# Recognizing bacterial ribosomal protein bL21 with an antibody Fv

A lysine, with its long hydrocarbon stem and charged tip, projects from a strand of the bacterial large ribosomal subunit protein bL21. The starting antibody meets it with the light chain, while the heavy chain covers the adjoining strand residues and a nearby hydrophobic patch. All structures and binding effects here are computed rather than measured, and may be mistaken.

Target sequence: MYAIIETGGKQYKVSQGDVIEVELIEAKRHVTFDKVLLISEDGKPEIGTPYVKGAKVSAKVLDTGKDVKVTTFKFKHKTNYHRTIGHRQPFTRVEIEEVKHGA

Starting design: VH: QVQLVQSGAEVKKPGASVKVSCKAFGYTFTDYNIHWVRQAPGQGLEWVGWILSDADYANYAQKFQGRVTMTRDTSISTAYMELSRLRSDDTAVYYCARGLSQVALQSAFDYWGQGTMVTVSS VL: DIQMTQSPSSVSASVGDRVTIACRASQSVNNYLNWYQQRPGKAPQLLIYAAYFLQSGVPSRFSGSGSGTDFTLTINSLQPEDFATYYCQQGYDPHTTFGGGTKLEIK

Predicted structure:
Amino acid sequence: MYAIIETGGKQYKVSQGDVIEVELIEAKRHVTFDKVLLISEDGKPEIGTPYVKGAKVSAKVLDTGKDVKVTTFKFKHKTNYHRTIGHRQPFTRVEIEEVKHGA
Amino acid sequence: QVQLVQSGAEVKKPGASVKVSCKAFGYTFTDYNIHWVRQAPGQGLEWVGWILSDADYANYAQKFQGRVTMTRDTSISTAYMELSRLRSDDTAVYYCARGLSQVALQSAFDYWGQGTMVTVSS
Amino acid sequence: DIQMTQSPSSVSASVGDRVTIACRASQSVNNYLNWYQQRPGKAPQLLIYAAYFLQSGVPSRFSGSGSGTDFTLTINSLQPEDFATYYCQQGYDPHTTFGGGTKLEIK
Repeated sequence: MYAIIETGGKQYKVSQGDVIEVELIEAKRHVTFDKVLLISEDGKPEIGTPYVKGAKVSAKVLDTGKDVKVTTFKFKHKTNYHRTIGHRQPFTRVEIEEVKHGA
Repeated sequence: QVQLVQSGAEVKKPGASVKVSCKAFGYTFTDYNIHWVRQAPGQGLEWVGWILSDADYANYAQKFQGRVTMTRDTSISTAYMELSRLRSDDTAVYYCARGLSQVALQSAFDYWGQGTMVTVSS
Repeated sequence: DIQMTQSPSSVSASVGDRVTIACRASQSVNNYLNWYQQRPGKAPQLLIYAAYFLQSGVPSRFSGSGSGTDFTLTINSLQPEDFATYYCQQGYDPHTTFGGGTKLEIK
């Protein structure tokens, strides 16, 4: 099961357990993404118009900063994490905790 | 090893439709979205839109809204772009390209098809 | 839409030269600026993503810099295979856009 979320004007494909870096958000420990464009479960998508009503994605805030930003990646498929040098854009790093249907 | 292979050149009359295919090799097709970009002779690159590879969910450039339809068949790892009500100024090479990120849908395009020439003439 | 303006539109240079190509966005795109090389008769190829990072297989003579609205592609010590057209592309907005291109010709 995955969702497409919109935050900071960008769109992200996310599943439970993913670690992603998004545009900086004002959150301390947890964030809820309620702009959910799509949820797909077992190849069966529920598509929003523009947002899936009542759907939300909860996440744990891992880090915020300006030092380094990497291209967003799925943490489950990576054996080594390498920081990318020279990037100075603000970001928030989150771990996806739950993708929840609207109904 | 990643490769996108497109269908052959097409010659069409004004008012017709064209459907271009883009077959993916060397990666899990459903992990990345597919973008379409065109280039008129002697001109720059113009983004047409993108589609998710595993759902009927697409985003089209405003210029093409209402004339373009993007689809896919996951069983054969193939994306399609159909452009209707063709005009002479639709004459271009049409490229498919893979989005770099498995996560961010707005991204760079890391692998490109060879291009499909579509000529619209009377 | 975010307009991307490249300059110069063309440049003549010799093998071994250093060349700098500029790209300006009409509004901030943060670091979501990508560079492509297109050789005559070929599909574009990704050179640089996120303003700075070389795509796999791209020679280290290519580098990118900038953020926000002003970006630069630099080619140190031009090689014969570098004579091509270069495009910038912003991947910030859902409606992505390309610059008009810079044609690099042999002198």

Numbering is sequential along each chain. Antibody residues are marked heavy or light, and unmarked residues belong to the target.

## Heavy A104E

Heavy Ala104, in CDR-H3, rests against Tyr12. With A104E, predicted binding comes out far stronger than for the starting design. The pose shifts, and the glutamate keeps the Tyr12 contact while forming a salt bridge with Lys10, a likely source of the gain. This variant becomes the current lead.

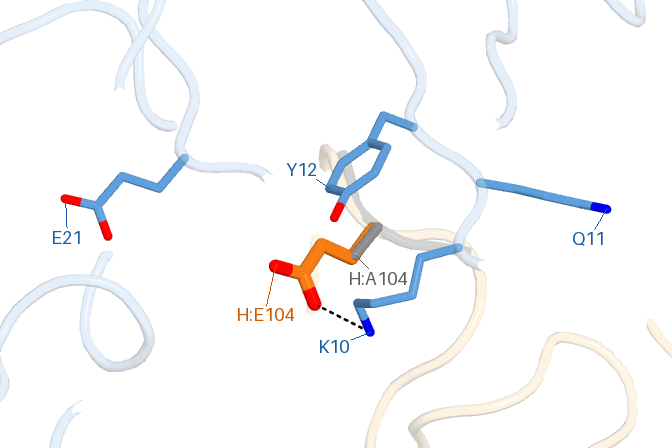
Heavy A104E, with the old side chain gray, the new one orange, and target Lys10, Gln11, Tyr12 and Glu21 blue. Here and below, any dashes link polar atoms that lie close in one sampled model; the text follows the consensus of the predictions, so the two can differ.

## Heavy R98L and light Y52K

Heavy Arg98 in CDR-H3 has no lasting target contact, while light Tyr52 in CDR-L2 lies against His87. For binding, the pair is predicted to be strongly detrimental. No reliable pose emerges. Lost loop support or lost aromatic packing could be responsible, and neither edit is kept.

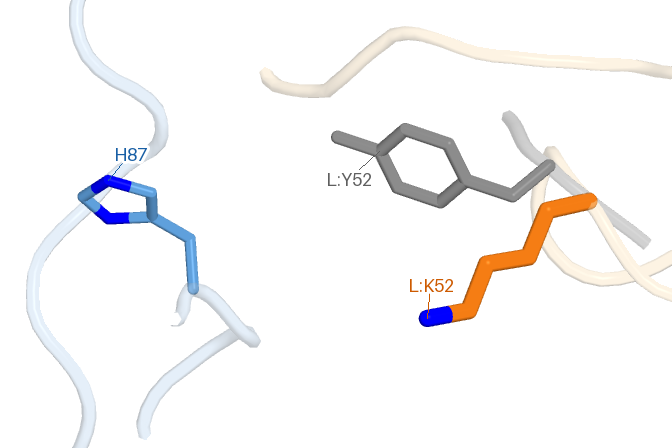
Light Y52K beside target His87.

## Heavy L105F and heavy D110Y

In CDR-H3, heavy Leu105 touches Ile4 and Gln11 and pairs with the Gln11 backbone; heavy Asp110 makes no persistent contact. The model suggests that these edits leave affinity far lower than before. The variant cannot be placed confidently and is dropped. Phenylalanine may crowd the strand, although either edit could be at fault.

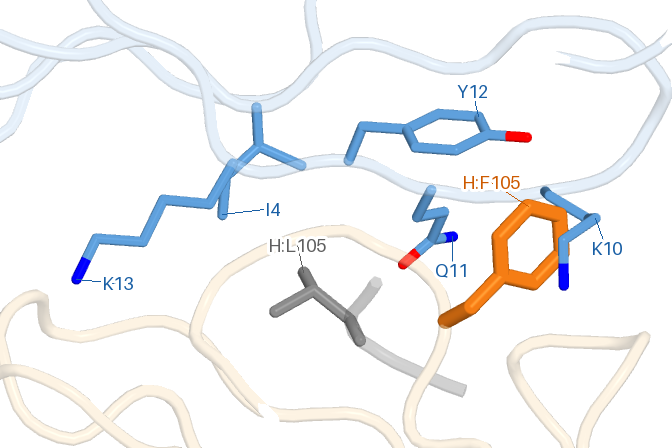
Heavy L105F, overlaid on the earlier pose, near target Ile4, Gln11 and Lys13.

## Heavy E104L

Heavy Glu104 pairs with Lys10 and leans on Tyr12. In the E104L variant, predicted binding is greatly diminished, and no dependable pose is found. Leucine offers bulk without charge, which suggests that the carboxylate matters more than filling space. Glutamate stays.

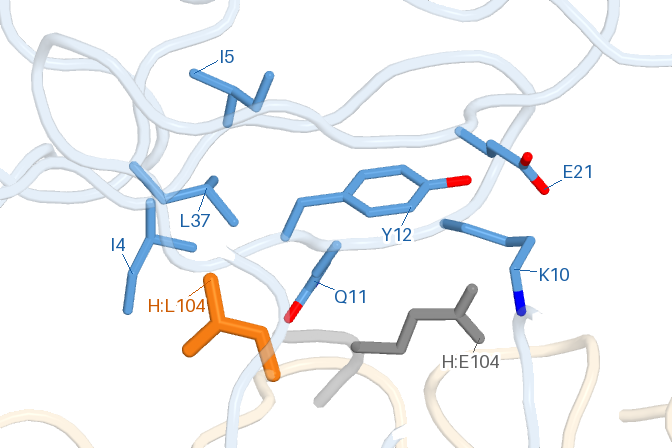
Heavy E104L, overlaid on the earlier pose, near target Lys10, Tyr12 and Glu21.

## Heavy A55V, heavy V103I and light P94R

Heavy Ala55 in CDR-H2 touches Pro45, and light Pro94 in CDR-L3 touches Gln11. Heavy Val103 in CDR-H3 sits against Tyr12 and Ile20 and pairs with the Lys13 backbone. When these edits are modeled, the complex is stabilized.

In a shifted pose, heavy Val55 also reaches Gly43, heavy Ile103 keeps the same partners, and light Arg94 forms a salt bridge with Glu6. Heavy Gln106 trades packing against Lys10 for a hydrogen bond to Gln11. Fuller packing and the charge pair may contribute, but no edit can be credited alone. All three enter the current lead.

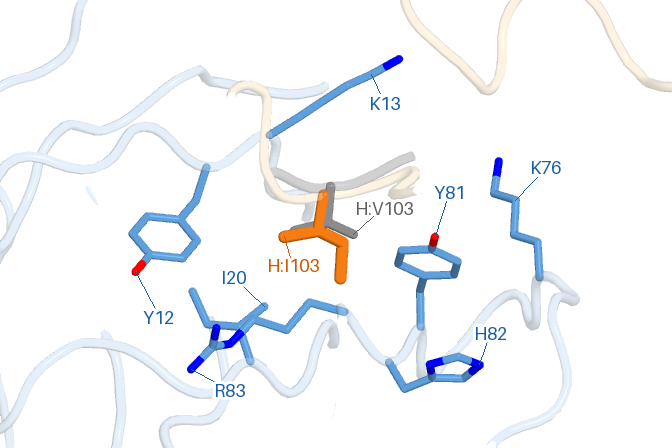
Heavy V103I with target Tyr12, Lys13 and Ile20.

## Light G91Y and light H95E

In CDR-L3, light Gly91 hydrogen-bonds to Lys10 through its backbone, and light His95 has no regular target partner. With both edits, computed binding comes out stronger than for the current lead. Light Tyr91 keeps the backbone bond and light Glu95 gains no contact, while hydrogen bonds from heavy Gln106 to Gln11 and light Asn30 to Glu23 disappear. The contacts do not explain the gain. Both edits are carried forward.

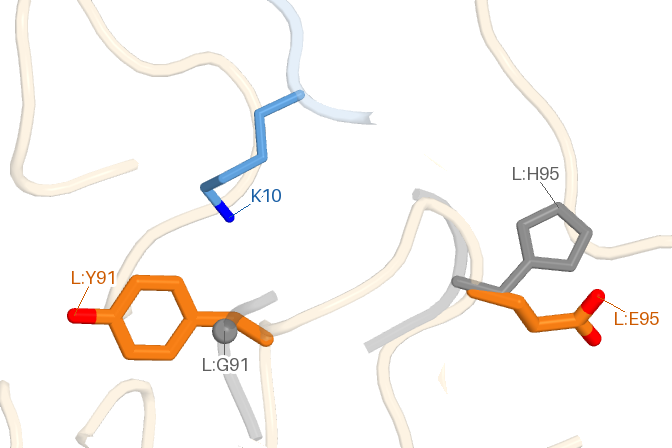
Light G91Y and light H95E with target Lys10.

## Heavy L52F, heavy N59V and light Y52E

In CDR-H2, heavy Leu52 contacts Ile4 and heavy Asn59 grazes Gln11; light Tyr52 now has no stable contact. As far as predicted binding goes, the combination is highly detrimental. Heavy Phe52 spreads across Tyr2, Ile4 and Lys13, while the other new residues find no partner. The pose moves, costing heavy Thr30 its bond to Lys13, heavy Asp54 its Tyr2 packing and heavy Tyr57 its Ile4 contact. The ring may displace its neighbors, though it is not tested alone. The current lead stands.

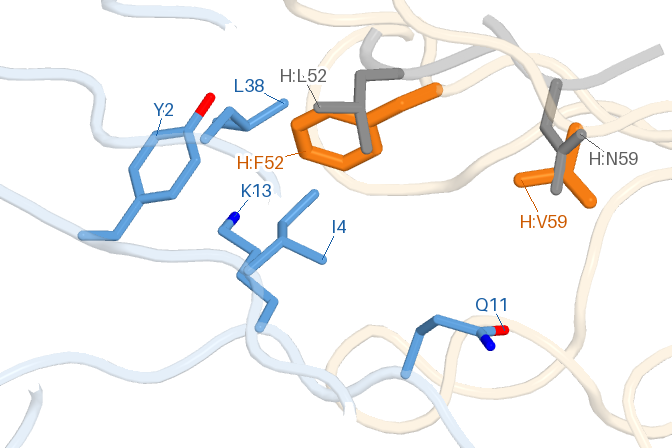
Heavy L52F and heavy N59V with target Tyr2, Ile4, Gln11 and Lys13.

## Heavy L100K

Heavy Leu100 in CDR-H3 makes no sustained target contact. The model suggests that L100K leaves affinity about where it was. The pose adjusts, bringing light Tyr52 against His87, but the lysine stays unengaged, which probably explains the tolerance. The edit is not kept.

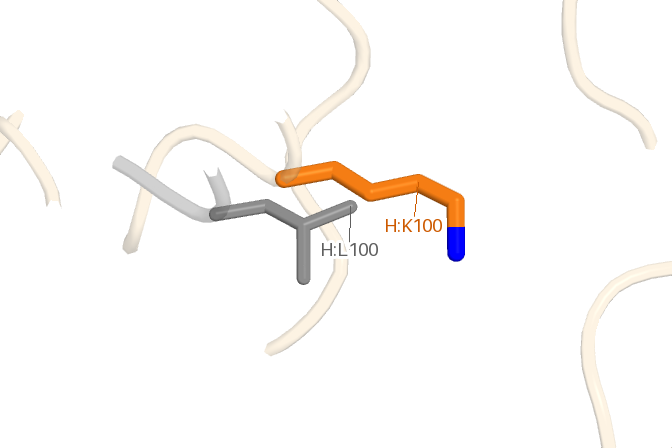
Heavy L100K, with no target residue close enough to draw.

## Heavy Y57H, light Y32F and light Y91R

Heavy Tyr57 in CDR-H2 covers Ile4, Leu38 and Ile47. Light Tyr32 in CDR-L1 lies against Lys10 and Glu23 and hydrogen-bonds to the latter, while the light Tyr91 backbone bonds to Lys10. In this variant, expected binding is sharply diminished.

As the pose shifts, heavy His57 loses Ile4, light Phe32 loses Glu23 and light Arg91 loses Lys10. Reduced hydrophobic cover and a positive charge near the lysine are plausible causes, but cannot be separated. The edits are discarded.

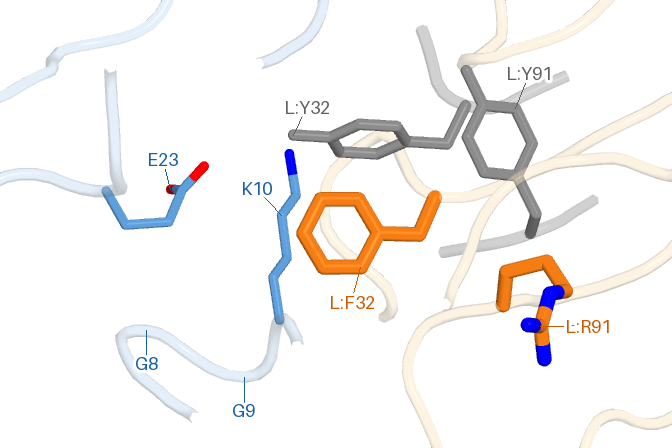
Light Y32F and light Y91R with target Gly9, Lys10 and Glu23.

## Heavy D54L, light N31H and light F53W

Heavy Asp54 in CDR-H2 touches and hydrogen-bonds to Tyr2. Light Asn31 in CDR-L1 brushes Gln89, and light Phe53 in CDR-L2 has no consistent contact. When modeled, the edits greatly destabilize the complex. In an altered pose, light His31 meets Gln89 and light Trp53 meets Arg83 and Thr84. Heavy Leu54 still touches Tyr2 but loses the hydrogen bond, which may outweigh the added packing. None is retained.

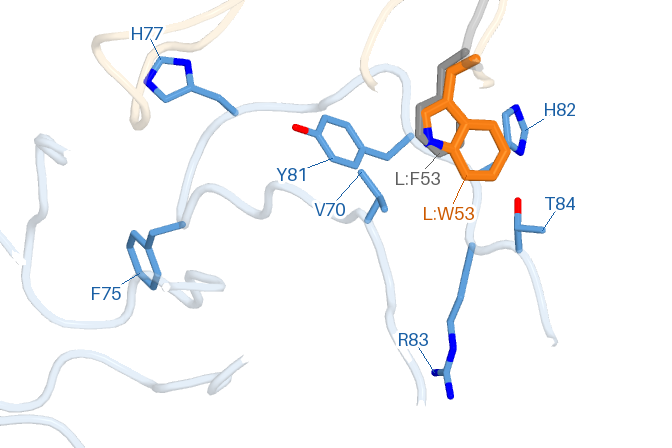
Light F53W with target Val70, Arg83 and Thr84.

## Light F53T and light R94L

Light Phe53 is unengaged, whereas light Arg94 pairs with Glu6. With these edits, predicted binding comes out about equal to the current lead, which stays. Light Thr53 remains free, light Leu94 settles against Gln11, and heavy Gln106 regains a bond to the Gln11 backbone. The salt bridge seems either dispensable or compensated.

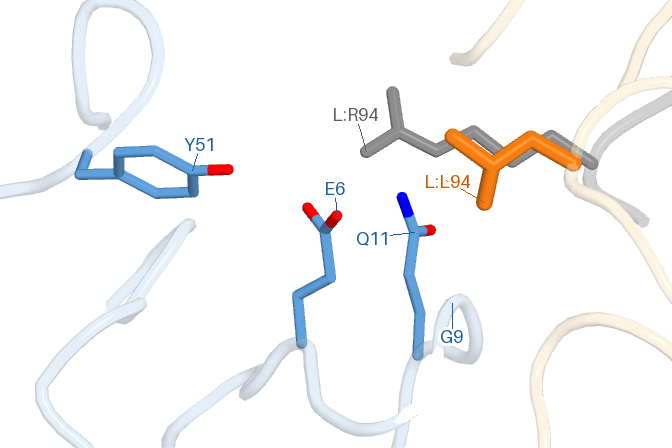
Light R94L with target Glu6, Gly9 and Gln11.

## Light R94T

Here light Arg94, the partner of Glu6, changes alone. For computed binding, R94T is roughly neutral. Threonine only skims Gly9 and Gln11, and a shift brings light Tyr52 to His87. The salt bridge again appears to add little, perhaps because pairing charges barely repays their loss of water. The current lead keeps arginine.

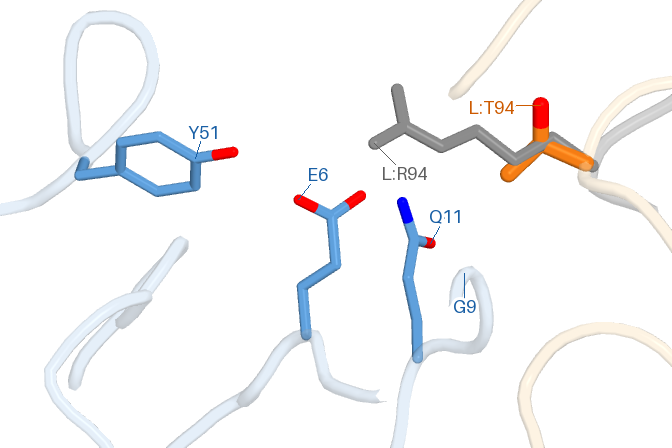
Light R94T with target Glu6, Gly9 and Gln11.

## Heavy E104D, heavy L105F and light Y52N

In the current lead, heavy Glu104 touches Tyr12 but no longer shows its salt bridge. Heavy Leu105 holds Ile4 and Gln11, and light Tyr52 is free. The model suggests that the edits leave affinity much lower.

Heavy Asp104 leaves Tyr12, heavy Phe105 meets Ile4 and Lys13 but loses the Gln11 backbone bond, and light Asn52 grazes His87. A shorter acid beside a bulkier ring probably disturbs the loop's fit along the strand. The variant is set aside.

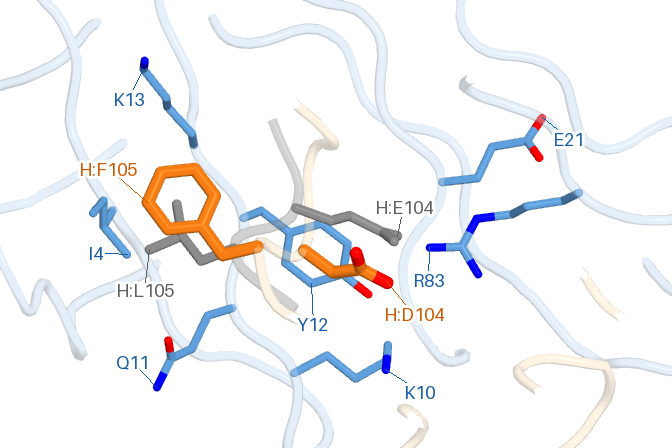
Heavy E104D and heavy L105F with target Ile4, Gln11, Tyr12 and Lys13.

## Heavy L105T

Heavy Leu105 lies against Ile4 and Gln11 and bonds to the Gln11 backbone. In the L105T variant, predicted binding is diminished. Threonine keeps these contacts and even adds a hydrogen bond to Gln11, but a small polar side chain presumably buries Ile4 less well. Leucine stays.

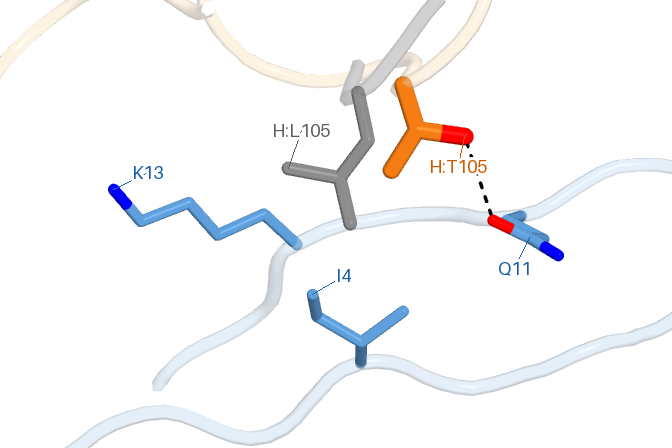
Heavy L105T with target Ile4, Gln11 and Lys13.

## Light Y92H

Light Tyr92 in CDR-L3 makes only glancing contact with Lys10. When Y92H is modeled, the stability of the complex is essentially unaffected. The histidine and light Asn30 gain hydrogen bonds to Glu23, while light Tyr32 loses its own and heavy Thr30 releases Lys13. These changes may cancel, and the edit is not adopted.

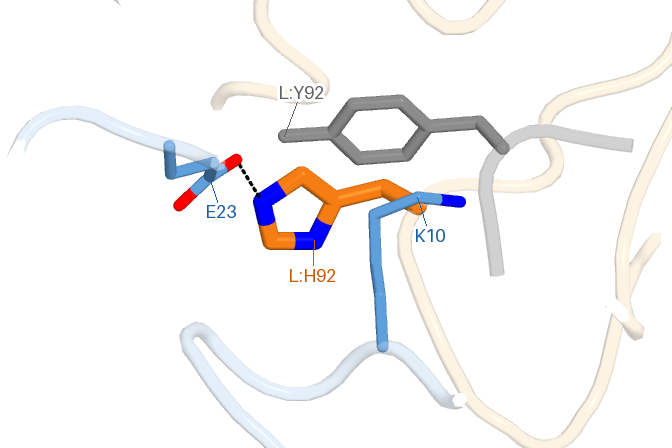
Light Y92H with target Lys10 and Glu23.

## Light N31S and light F53T

Light Asn31 just reaches Gln89, and light Phe53 lacks a regular partner. With both edits, expected binding comes out level with the current lead, which is retained. Serine likewise brushes Gln89 and threonine stays free, suggesting that both positions are peripheral.

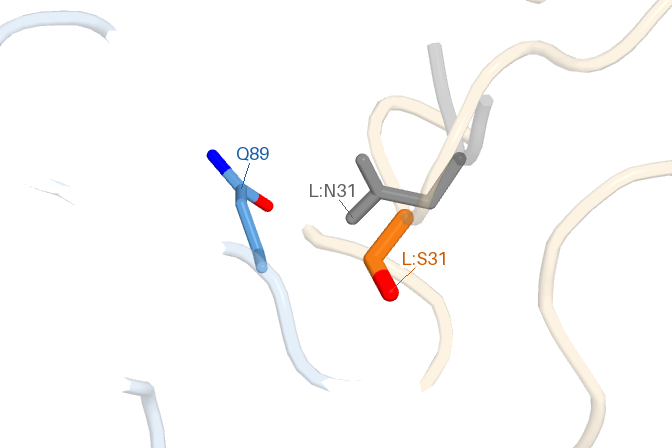
Light N31S beside target Gln89.

## Light Y52R

Light Tyr52 has no firm hold on the target. As far as predicted binding goes, Y52R is about neutral. The pose moves, but arginine also finds no lasting partner, so its charge probably adds little. The current lead is unchanged.

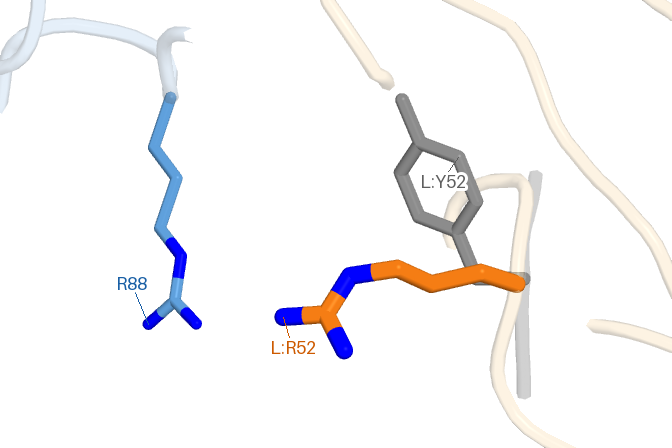
Light Y52R near target Arg88.

## Light Y32N

Light Tyr32 contacts Lys10 and Glu23, hydrogen-bonding to the latter. The model suggests that Y32N leaves affinity roughly where it was. Asparagine hydrogen-bonds to Lys10, and a shift brings light Tyr49 to Phe73, light Phe53 to Val70 and light Ser67 to His87. These contacts may make up for the lost ring. The edit is not carried forward.

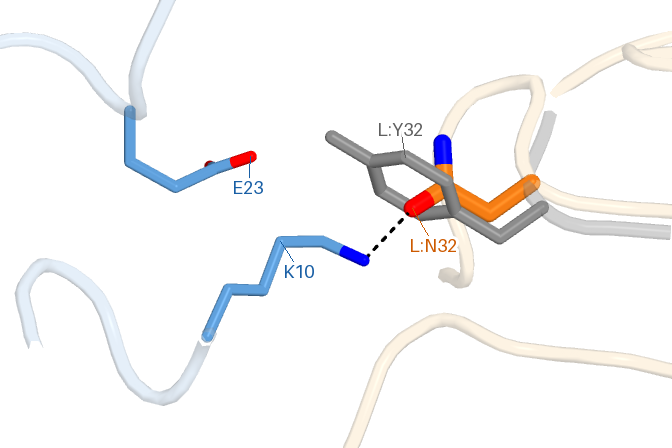
Light Y32N with target Lys10 and Glu23.

## The resulting design

The best design overall carries heavy A55V, V103I and A104E with light G91Y, P94R and H95E. It is predicted to bind far better than the start, with a confidently modeled interface.

Final design: VH: QVQLVQSGAEVKKPGASVKVSCKAFGYTFTDYNIHWVRQAPGQGLEWVGWILSDVDYANYAQKFQGRVTMTRDTSISTAYMELSRLRSDDTAVYYCARGLSQIELQSAFDYWGQGTMVTVSS VL: DIQMTQSPSSVSASVGDRVTIACRASQSVNNYLNWYQQRPGKAPQLLIYAAYFLQSGVPSRFSGSGSGTDFTLTINSLQPEDFATYYCQQYYDRETTFGGGTKLEIK

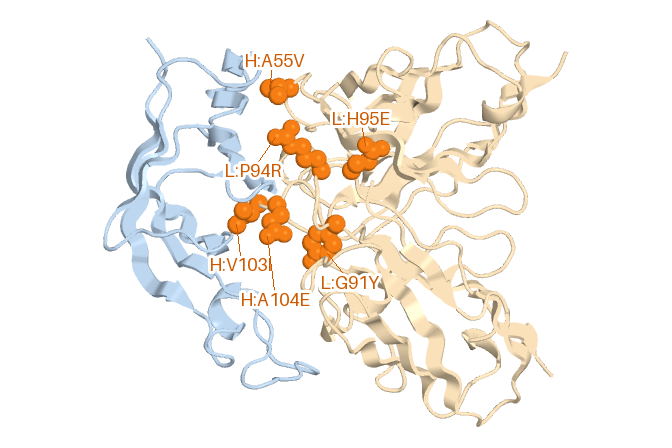
The whole final complex, with the target pale blue, the binder pale orange, and side chains that differ from the start as orange spheres.

## What bL21 wants from a binder

The predictions favor a CDR-H3 that pairs with the backbone of Gln11 and Lys13. Glutamate is preferred over alanine or leucine at heavy 104, against Tyr12 and near Lys10, although its salt bridge does not persist. Heavy 105 favors leucine over Ile4, and a branched aliphatic residue at heavy 103 suits Tyr12 and Ile20.

In CDR-H2, the favored set is leucine at heavy 52, a hydrogen-bonding aspartate at heavy 54, valine at heavy 55 and tyrosine at heavy 57, though this evidence comes from combined edits. The light chain holds Lys10 through light 32 and the backbone of light 91. It is more permissive, tolerating some substitutions at light 31, 32, 52, 53, 92 and 94.

The predictions argue against removing the heavy 104 glutamate or placing threonine at heavy 105. Less certainly, they disfavor phenylalanine at heavy 52 or 105, and extra peripheral packing gained at the cost of the hydrogen bond to Tyr2.